# Reading an Antibody Interface on an Rrf2 Family Regulator

The starting design is an antibody Fv that sits on loops, strands and helix ends of an Rrf2 family transcriptional regulator from an unclassified Spirochaetota bacterium. Every structure and binding effect described here is a computational prediction, not a measurement.

Target sequence: MSELVQISEAALLALHSMVMIAQSHGGWVSVREIAEKTSSSENHLAKVMQRLTRAGHVRSVRGPKGGFMLAADPDKISLLDIYEAIEGKVTHTSCPFKRDKCLFNFCIFYGLIGKTTDDLVRHLSSTTLKMMAEK

Starting design: VH: QVQLQQSGAELVRPGTSVKVSCKASGYIFSKQPVQWIKQRPGQGLEWIGVISYDGLLIDYNANFKGKATLTADKSSSIVYMQLSSLTSDDSAVYFCARYNEKSPTGLAYWGQGTTLTVSS VL: DVVMTQTPLSLPVSLGDQASISCSSSQSLTSNNGNTFLHWYLQKPGQSPKLLIYKGSNRESGVPDRFSGSGSGTYFTLKISRVEAEDLGVYFCSQDIQAPYTFGGGTKLEIK

Here is the predicted structure of the unmutated complex.
């Protein structure tokens, strides 16, 4: 399967899990429930949730079934914050080939890689969990 | 605007059990946790445990395992705490409390407390 | 378990005085992104505790601005800039960074 835009499974799980937790309106959501609704491995999801905990976006609630709730105001957590908790800080690059010098005096992508990256970053940074929970 | 109404004071004998209720007024969300806290006379606050209204999250302070049992009735917005094998050490005021639903930080809503007196 | 230590145990004041209460923890209550899981409550005689300050420094709705919280890591302070009679009671700090959730031993604010 070939996709031009590739977001890791871990980042996709983190984004969807955080929206599900925000939709609980100050509630607790288990790893099992998230894994069932996202059709994902509980082990993989648990590792993703640990990374979100280290970033300070969620906190765990101990119990026989385990669970997580938001650790911060959903109005102050952007989708970019969640993405970067998994993938690290997004670096803007206009050249996916990552060479010191371009081979040509023109870009074969006509700058679209940079523009697309800017559009994605703008969307992720301007969109909060509160906005997503209210849909 | 959320109010937590607890059941009334209890005077009971050692070795018995008691069940304390905590009813929320207004709308609740099934995933919201309710905390239980003990306060002995002239002493501080001790966390007993937590339960969500859907009953799927339950956790206990190790000091209360075997002593306290938490249950929930989502349809009535009530959570319960049962204390078993009562001794004089269980004489205290017991509170239920909840986080603010907009931001799950700090216990913003507290019940009025239920005084339990265990006497022979 | 995270141990919460409050000082002083008793704080006698005159009305209009400034008051300061300290709380320390055996572990950091501040996460990597700066979130603080430290809260302050006031319990008046015969009443339930009331949330005053959450996440170290944020006043709960309806709490007068003479109350302020500060600190990070393992050391936190609650200040009252001008004590009024309605402020008397027992103050508790608490942590909810990890279970079991724990409270400080309390500070009784009373008239000298």
């Amino acid at each position: 399967m070939s996709e031009l835009v590739q977001i890791s499974e871990a980042a996709l799980l983190a984004l969807h899990s955080m929206v599900m937790i925000a939709q609980s309106h100050g509630g607790w959501v288990s790893v099992r429930e998230i894994a069932e609704k996202t059709s994902s491995s509980e082990n993989h999801l648990a590792k993703v949730m640990q990374r979100l905990t280290r970033a300070g976006h969620v906190r765990s609630v101990r119990g026989p079934k385990g669970g997580f709730m938001l650790a911060a105001d959903p109005d102050k957590i952007s989708l970019l914050d969640i993405y970067e908790a998994i993938e690290g800080k997004v670096t803007h690059t206009s050249c996916p080939f990552k060479r010191d010098k371009c081979l040509f005096n023109f870009c074969i992508f006509y700058g679209l890689i940079g523009k697309t990256t800017d559009d994605l970053v703008r969307h992720l940074s301007s969109t909060t969990l509160k906005m997503m929970a209210e849909k | 605007q959320v109010q937590l109404q607890q059941s009334g004071a209890e005077l009971v004998r050692p070795g018995t059990s008691v069940k304390v209720s905590c009813k929320a007024s207004g709308y609740i969300f099934s995933k919201q946790p309710v905390q239980w806290i003990k306060q002995r006379p002239g002493q501080g606050l001790e966390w007993i445990g937590v339960i969500s209204y859907d009953g799927l999250l339950i956790d206990y302070n190790a000091n209360f395992k075997g002593k306290a049992t938490l249950t929930a009735d989502k349809s009535s917005s009530i959570v319960y705490m049962q204390l078993s094998s009562l001794t004089s050490d269980d004489s205290a005021v017991y509170f239920c409390a909840r986080y603010n639903e907009k931001s799950p930080t700090g216990l913003a809503y507290w019940g009025q407390g239920t005084t339990l007196t265990v006497s022979s | 378990d995270v141990v919460m230590t409050q000082t002083p145990l008793s704080l006698p004041v005159s009305l209009g005085d400034q008051a300061s209460i300290s709380c320390s923890s055996s572990q950091s209550l501040t996460s990597n992104n700066g979130n603080t899981f430290l809260h302050w409550y006031l319990q008046k005689p015969g009443q339930s505790p009331k949330l005053l300050i959450y996440k170290g420094s944020n006043r709960e709705s309806g709490v007068p601005d003479r109350f302020s919280g500060s600190g990070s890591g393992t050391y936190f302070t609650l200040k009252i800039s001008r004590v009024e009679a309605e402020d008397l009671g027992v103050y508790f700090c608490s942590q909810d960074i990890q279970a079991p959730y724990t409270f400080g031993g309390g500070t009784k604010l009373e008239i000298k």

H: and L: mark the binder's heavy and light chains, each numbered sequentially; unprefixed residues belong to the target.

The first heavy-chain loop, CDR-H1, lies along His25 to Trp28, with H:Lys31 forming a salt bridge to Glu33. CDR-L1 follows Arg54 to Gly56. Between these patches, Arg59 takes a hydrogen bond from H:Tyr99 and a salt bridge from L:Asp96.

## Round 1

Problem: Which direction does binding move with H:L56E, H:G106A and L:N35S?

Solution: Upward, in the prediction, and all three are kept. H:Glu56 and H:Ala106, whose predecessors had no steady contact, graze Lys65 and Arg59 respectively. The shorter L:Ser35 loses a hydrogen bond to the Gly56 backbone. Meanwhile, CDR-H3 gains contacts with Arg59, Ala72 and Asp73, which may outweigh that loss, though no single mutation can be credited.

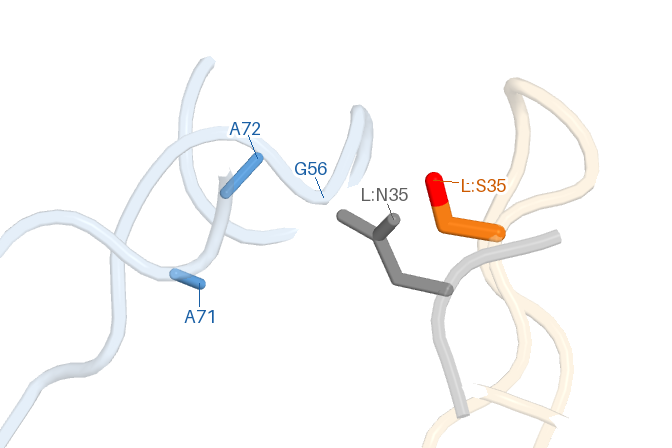
L:N35S near Gly56, Ala71 and Ala72, with the old side chain gray, the new one orange and target residues blue. Dashes in these pictures mark polar contacts in a single prediction; the discussion ignores those that don't recur across predictions.

## Round 2

Problem: Are H:P33Y and H:Y99S likely to make the binder stickier?

Solution: No, likely less sticky, so both are dropped. H:Tyr33 extends proline's Met69 contact to Gly27 and Trp28, but H:Ser99 gives up tyrosine's packing against Arg59 and Met69. The pose shifts, and CDR-H3 loses backbone hydrogen bonds to Arg59. A new ring at one position apparently cannot replace the ring lost at another.

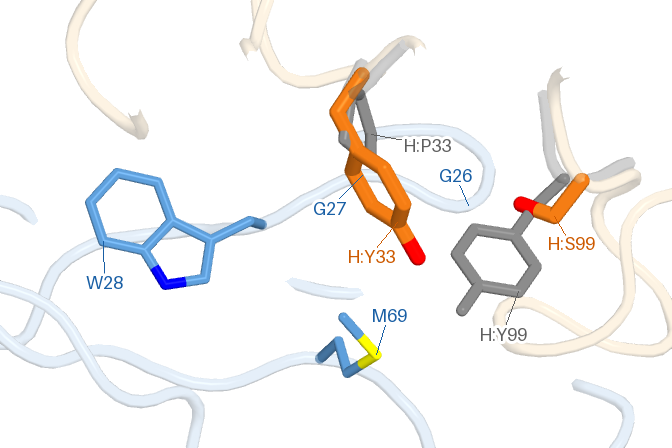
H:P33Y and H:Y99S with Gly26, Gly27, Trp28 and Met69, the old binder laid onto the new pose.

## Round 3

Problem: Would H:F29E and H:Y99Q be a step backward?

Solution: Yes, predicted binding worsens sharply, and neither stays. H:Phe29 rested on His25, and H:Tyr99 on Arg59 and Met69. The variant cannot be placed reliably, so its contacts are unknown, but flexible polar side chains plausibly substitute poorly for these flat rings.

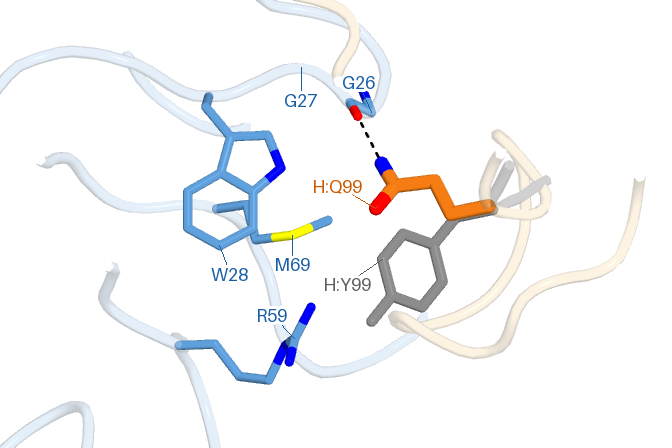
H:Y99Q with Gly26, Gly27, Trp28, Arg59 and Met69.

## Round 4

Problem: Where do H:F29I, H:D59Y and H:T105Y take binding?

Solution: Far downward, by the model, and all are discarded. H:Tyr59 keeps aspartate's Val61 contact, and H:Tyr105 adds Asp73 to threonine's partners. However, H:Ile29 loses His25, and nearby H:Lys31 lets go of Gly27 and Trp28. Phenylalanine may steady this loop, although the other mutations could share the blame.

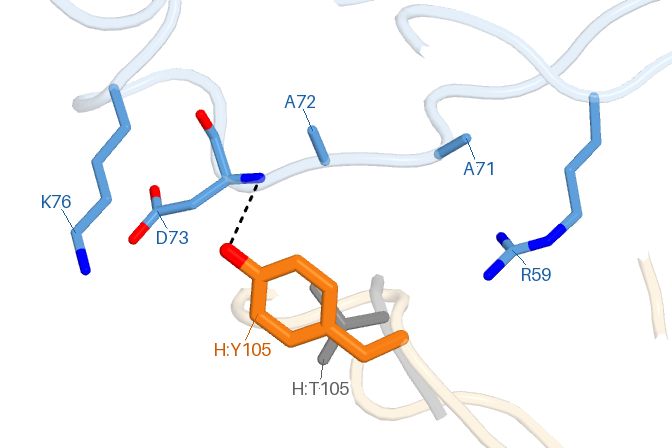
H:T105Y with Arg59, Ala71, Ala72, Asp73 and Lys76.

## Round 5

Problem: Should H:E101P and H:K102D make the binder stickier?

Solution: Yes, likely stickier, and both carry forward. H:Pro101 loses glutamate's backbone hydrogen bond with Gly26 and only brushes His25 and Gly26. H:Asp102, like the lysine, hardly reaches Asp73 and Pro74. These contacts do not explain the gain; proline may stiffen CDR-H3 in a useful shape.

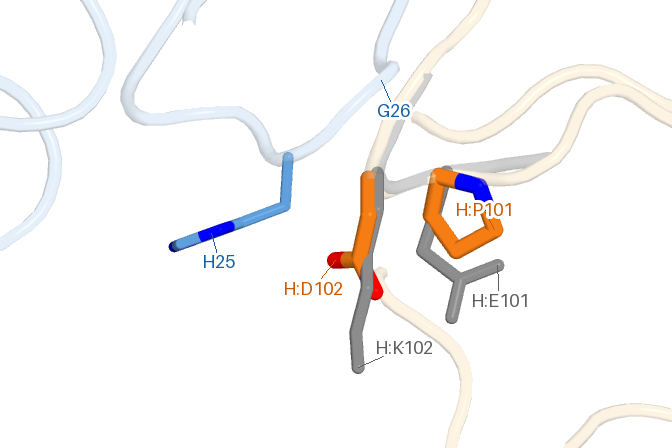
H:E101P and H:K102D with His25 and Gly26.

## Round 6

Problem: Would H:I28V and H:A108S set this binder back?

Solution: No, the prediction is more like standing still, and the best design so far is retained. Neither position holds the target before or after, which fits the flat result, though H:Lys31 picks up Val29.

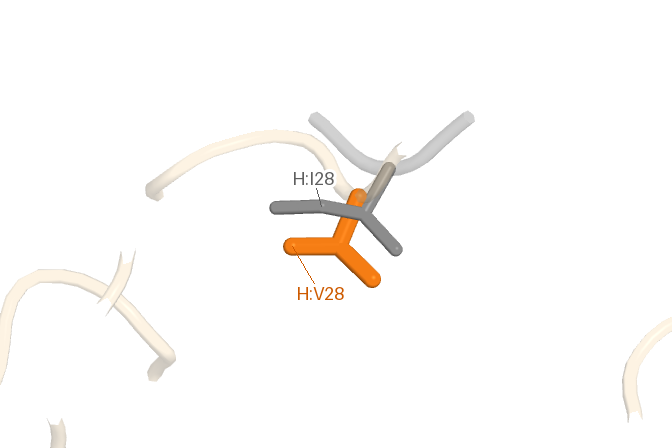
H:I28V, with no target residue close enough to draw.

## Round 7

Problem: Which way does binding go with L:N32G, L:E60Y and L:Y101L?

Solution: Upward, as computed, and the trio is adopted. L:Gly32 sheds asparagine's packing on Arg54 but preserves the backbone hydrogen bond. Position L:60 stays off the target, and L:Leu101 loses a faint touch on Arg59. L:Asn33 gains a backbone bond with Ala55, and H:Tyr99 regains its hydrogen bond to Arg59. Glycine may let CDR-L1 settle closer, but its effect is not isolated.

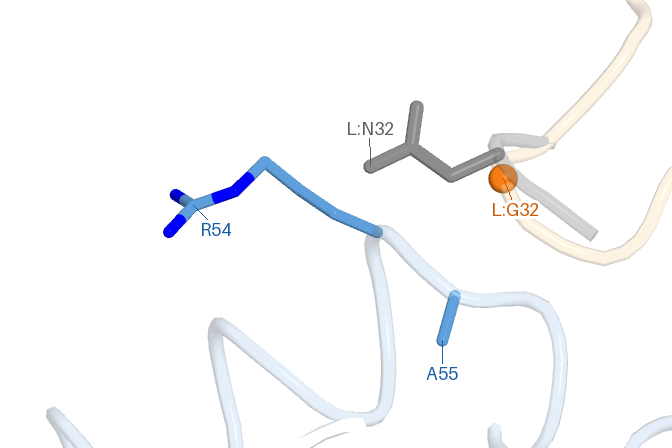
L:N32G with Arg54 and Ala55.

## Round 8

Problem: Are H:I28V, H:A108S and L:S31I likely to tighten the grip?

Solution: No, a looser grip is predicted, so none is kept. The heavy-chain pair again makes no contact and was neutral on an earlier design, which casts suspicion on L:Ile31. It skims Thr53 as well as serine's neighbours, Arg54 to Gly56, while heavy-chain contacts with Trp28, Arg59 and Val61 disappear. Its branched bulk may nudge the binder out of place.

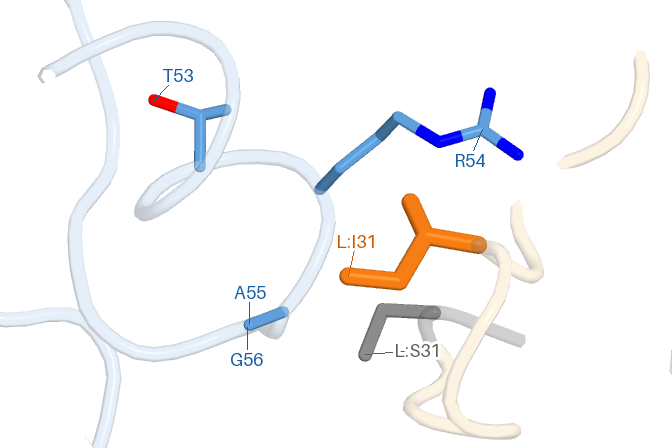
L:S31I with Thr53, Arg54, Ala55 and Gly56.

## Round 9

Problem: Would H:L57Q, L:N33T and L:F37D be a step backward?

Solution: Yes, a large one in the prediction, and all are dropped. H:Gln57 trades leucine's Val61 contact for a hydrogen bond to the Lys65 backbone. L:Thr33 keeps only part of asparagine's hold on Ala55 and loses Gly56 and His57. L:Asp37 abandons phenylalanine's packing on Gly56 and Ala71. New polar contacts, including a salt bridge from H:Glu56 to Lys65, seem not to repay the lost packing.

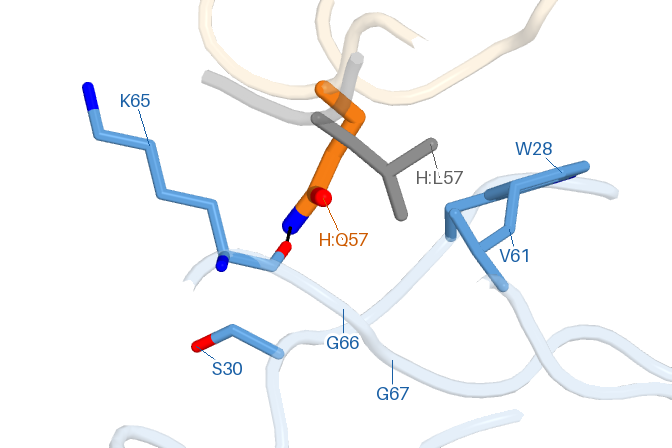
H:L57Q with Trp28, Ser30, Val61, Lys65, Gly66 and Gly67.

## Round 10

Problem: Which direction does binding move with H:T105N and L:S31A?

Solution: Upward, according to the model, and both stay. H:Asn105 retains the backbone bond to Arg59 and exchanges threonine's Ala72 packing for a hydrogen bond to Asp73, which H:Ser103 now bonds too. Amide and hydroxyl donors suit that carboxylate. L:Ala31 grazes Arg54 to Gly56 just as serine did, so the Asp73 bonds are the likelier, though unproven, cause.

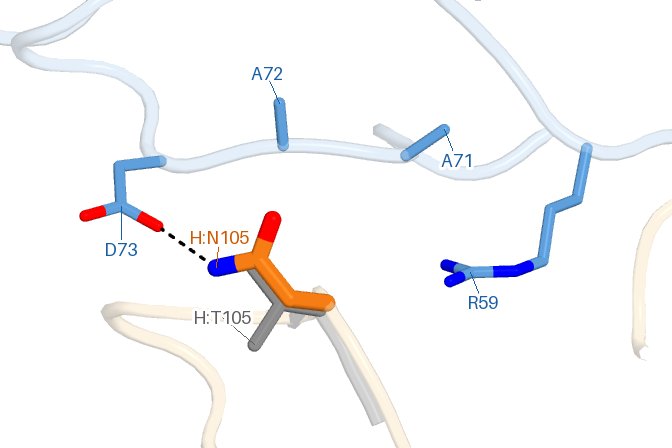
H:T105N with Arg59, Ala71, Ala72 and Asp73.

## Round 11

Problem: Can we expect H:D59W and H:Y99R to make the binder stickier?

Solution: No, likely far less sticky, and both are rejected. H:Asp59 lay against Val61, while H:Tyr99 bonded Arg59 and covered Met69. No trustworthy arrangement emerges for the variant. Tryptophan may crowd Val61, and arginine would both remove the ring and bring positive charge beside Arg59.

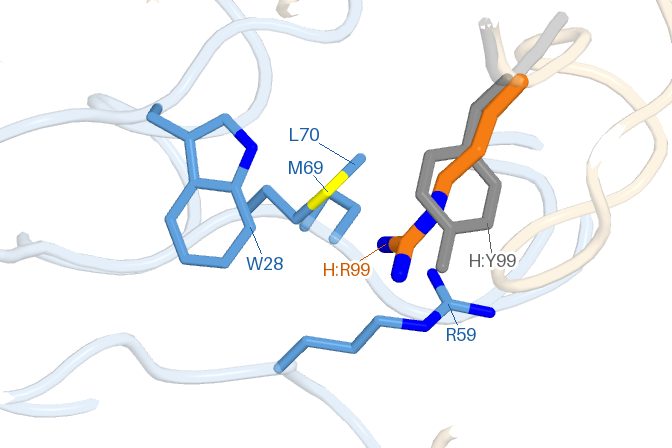
H:Y99R with Trp28, Arg59, Met69 and Leu70, the variant laid onto the earlier design's pose.

## Round 12

Problem: Would H:I58W, H:P104K and L:D96W cost the binder ground?

Solution: Yes, predicted binding falls steeply, and none is retained. H:Trp58 meets Pro64 but loses isoleucine's backbone bond with Lys65. H:Lys104 forfeits proline's contacts with Arg59, Leu70 and Ala72. L:Trp96 replaces the Arg59 salt bridge with a backbone hydrogen bond. H:Tyr99 also leaves Arg59, suggesting that the network around this arginine unravels.

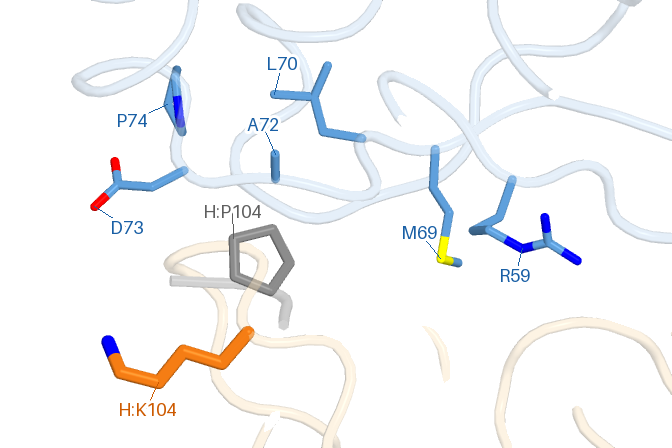
H:P104K with Arg59, Met69, Leu70, Ala72, Asp73 and Pro74.

## Round 13

Problem: Where does binding go with L:F37R and L:D96G?

Solution: Sharply downward, as modelled, so both are discarded. L:Phe37 lay against Gly56, Arg59 and Ala71, and L:Asp96 paired with Arg59. The variant's placement is uncertain, but removing a ring and a negative charge while adding a positive one probably suits Arg59 badly.

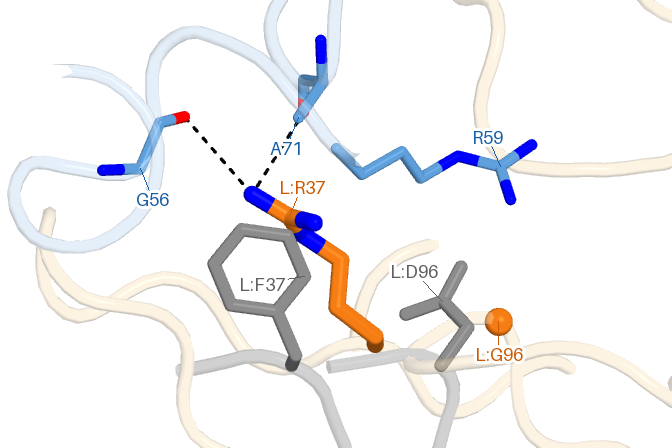
L:F37R and L:D96G with Gly56, Arg59 and Ala71.

## Round 14

Problem: Are H:S103T, L:G32L and L:F37V likely to strengthen binding?

Solution: No, it is predicted to be much weaker, and all are dropped. H:Thr103 loses serine's hydrogen bond to Asp73. L:Leu32 leans on Arg54 but loses glycine's backbone bond. L:Val37 makes none of phenylalanine's contacts, perhaps because it is too short. A new salt bridge from H:Asp102 to Lys130 apparently cannot compensate.

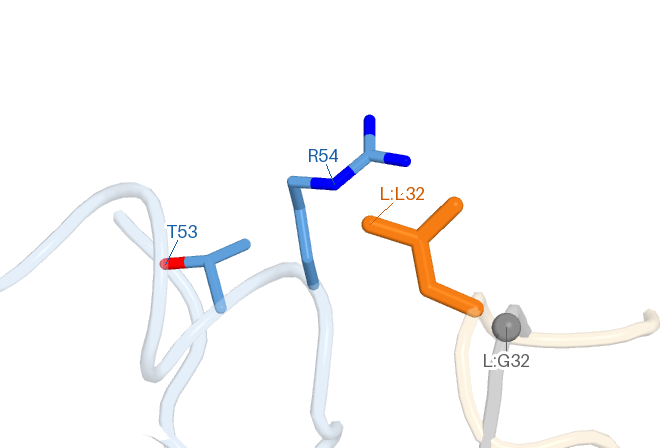
L:G32L with Thr53 and Arg54, the old binder laid onto the new pose.

## What this target wants

The overall best design comes from round 10, with a confidently modelled interface and far better predicted binding than the start. It carries H:L56E, H:E101P, H:K102D, H:T105N, H:G106A, L:S31A, L:N32G, L:N35S, L:E60Y and L:Y101L.

Final design: VH: QVQLQQSGAELVRPGTSVKVSCKASGYIFSKQPVQWIKQRPGQGLEWIGVISYDGELIDYNANFKGKATLTADKSSSIVYMQLSSLTSDDSAVYFCARYNPDSPNALAYWGQGTTLTVSS VL: DVVMTQTPLSLPVSLGDQASISCSSSQSLTAGNGSTFLHWYLQKPGQSPKLLIYKGSNRYSGVPDRFSGSGSGTYFTLKISRVEAEDLGVYFCSQDIQAPLTFGGGTKLEIK

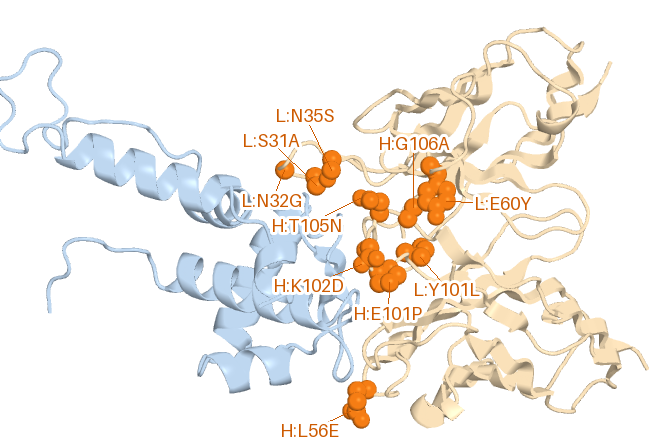
The whole final complex, with the target pale blue, the binder pale orange and side chains that differ from the start as orange spheres.

Because the mutations came in groups, preferences at single positions are inferences. The predictions favor surrounding Arg59 with aromatic rings at H:Tyr99 and L:Phe37, a negative charge at L:Asp96, and backbone bonds from H:Pro104 and H:Asn105. They also favor H:Phe29 against His25, nonpolar H:Pro33 and H:Leu57 against Trp28, and H:Lys31 paired with Glu33. Asp73 appears to suit compact hydrogen-bond donors, H:Ser103 and H:Asn105. Along Arg54 to Gly56, small L:Ala31 and L:Gly32 are preferred, with L:Asn33 bonding the target's backbone.

The predictions argue against removing any of those three aromatic rings, replacing L:Asp96, adding positive charge near Arg59, or placing bulky side chains at H:59, L:31 and L:32.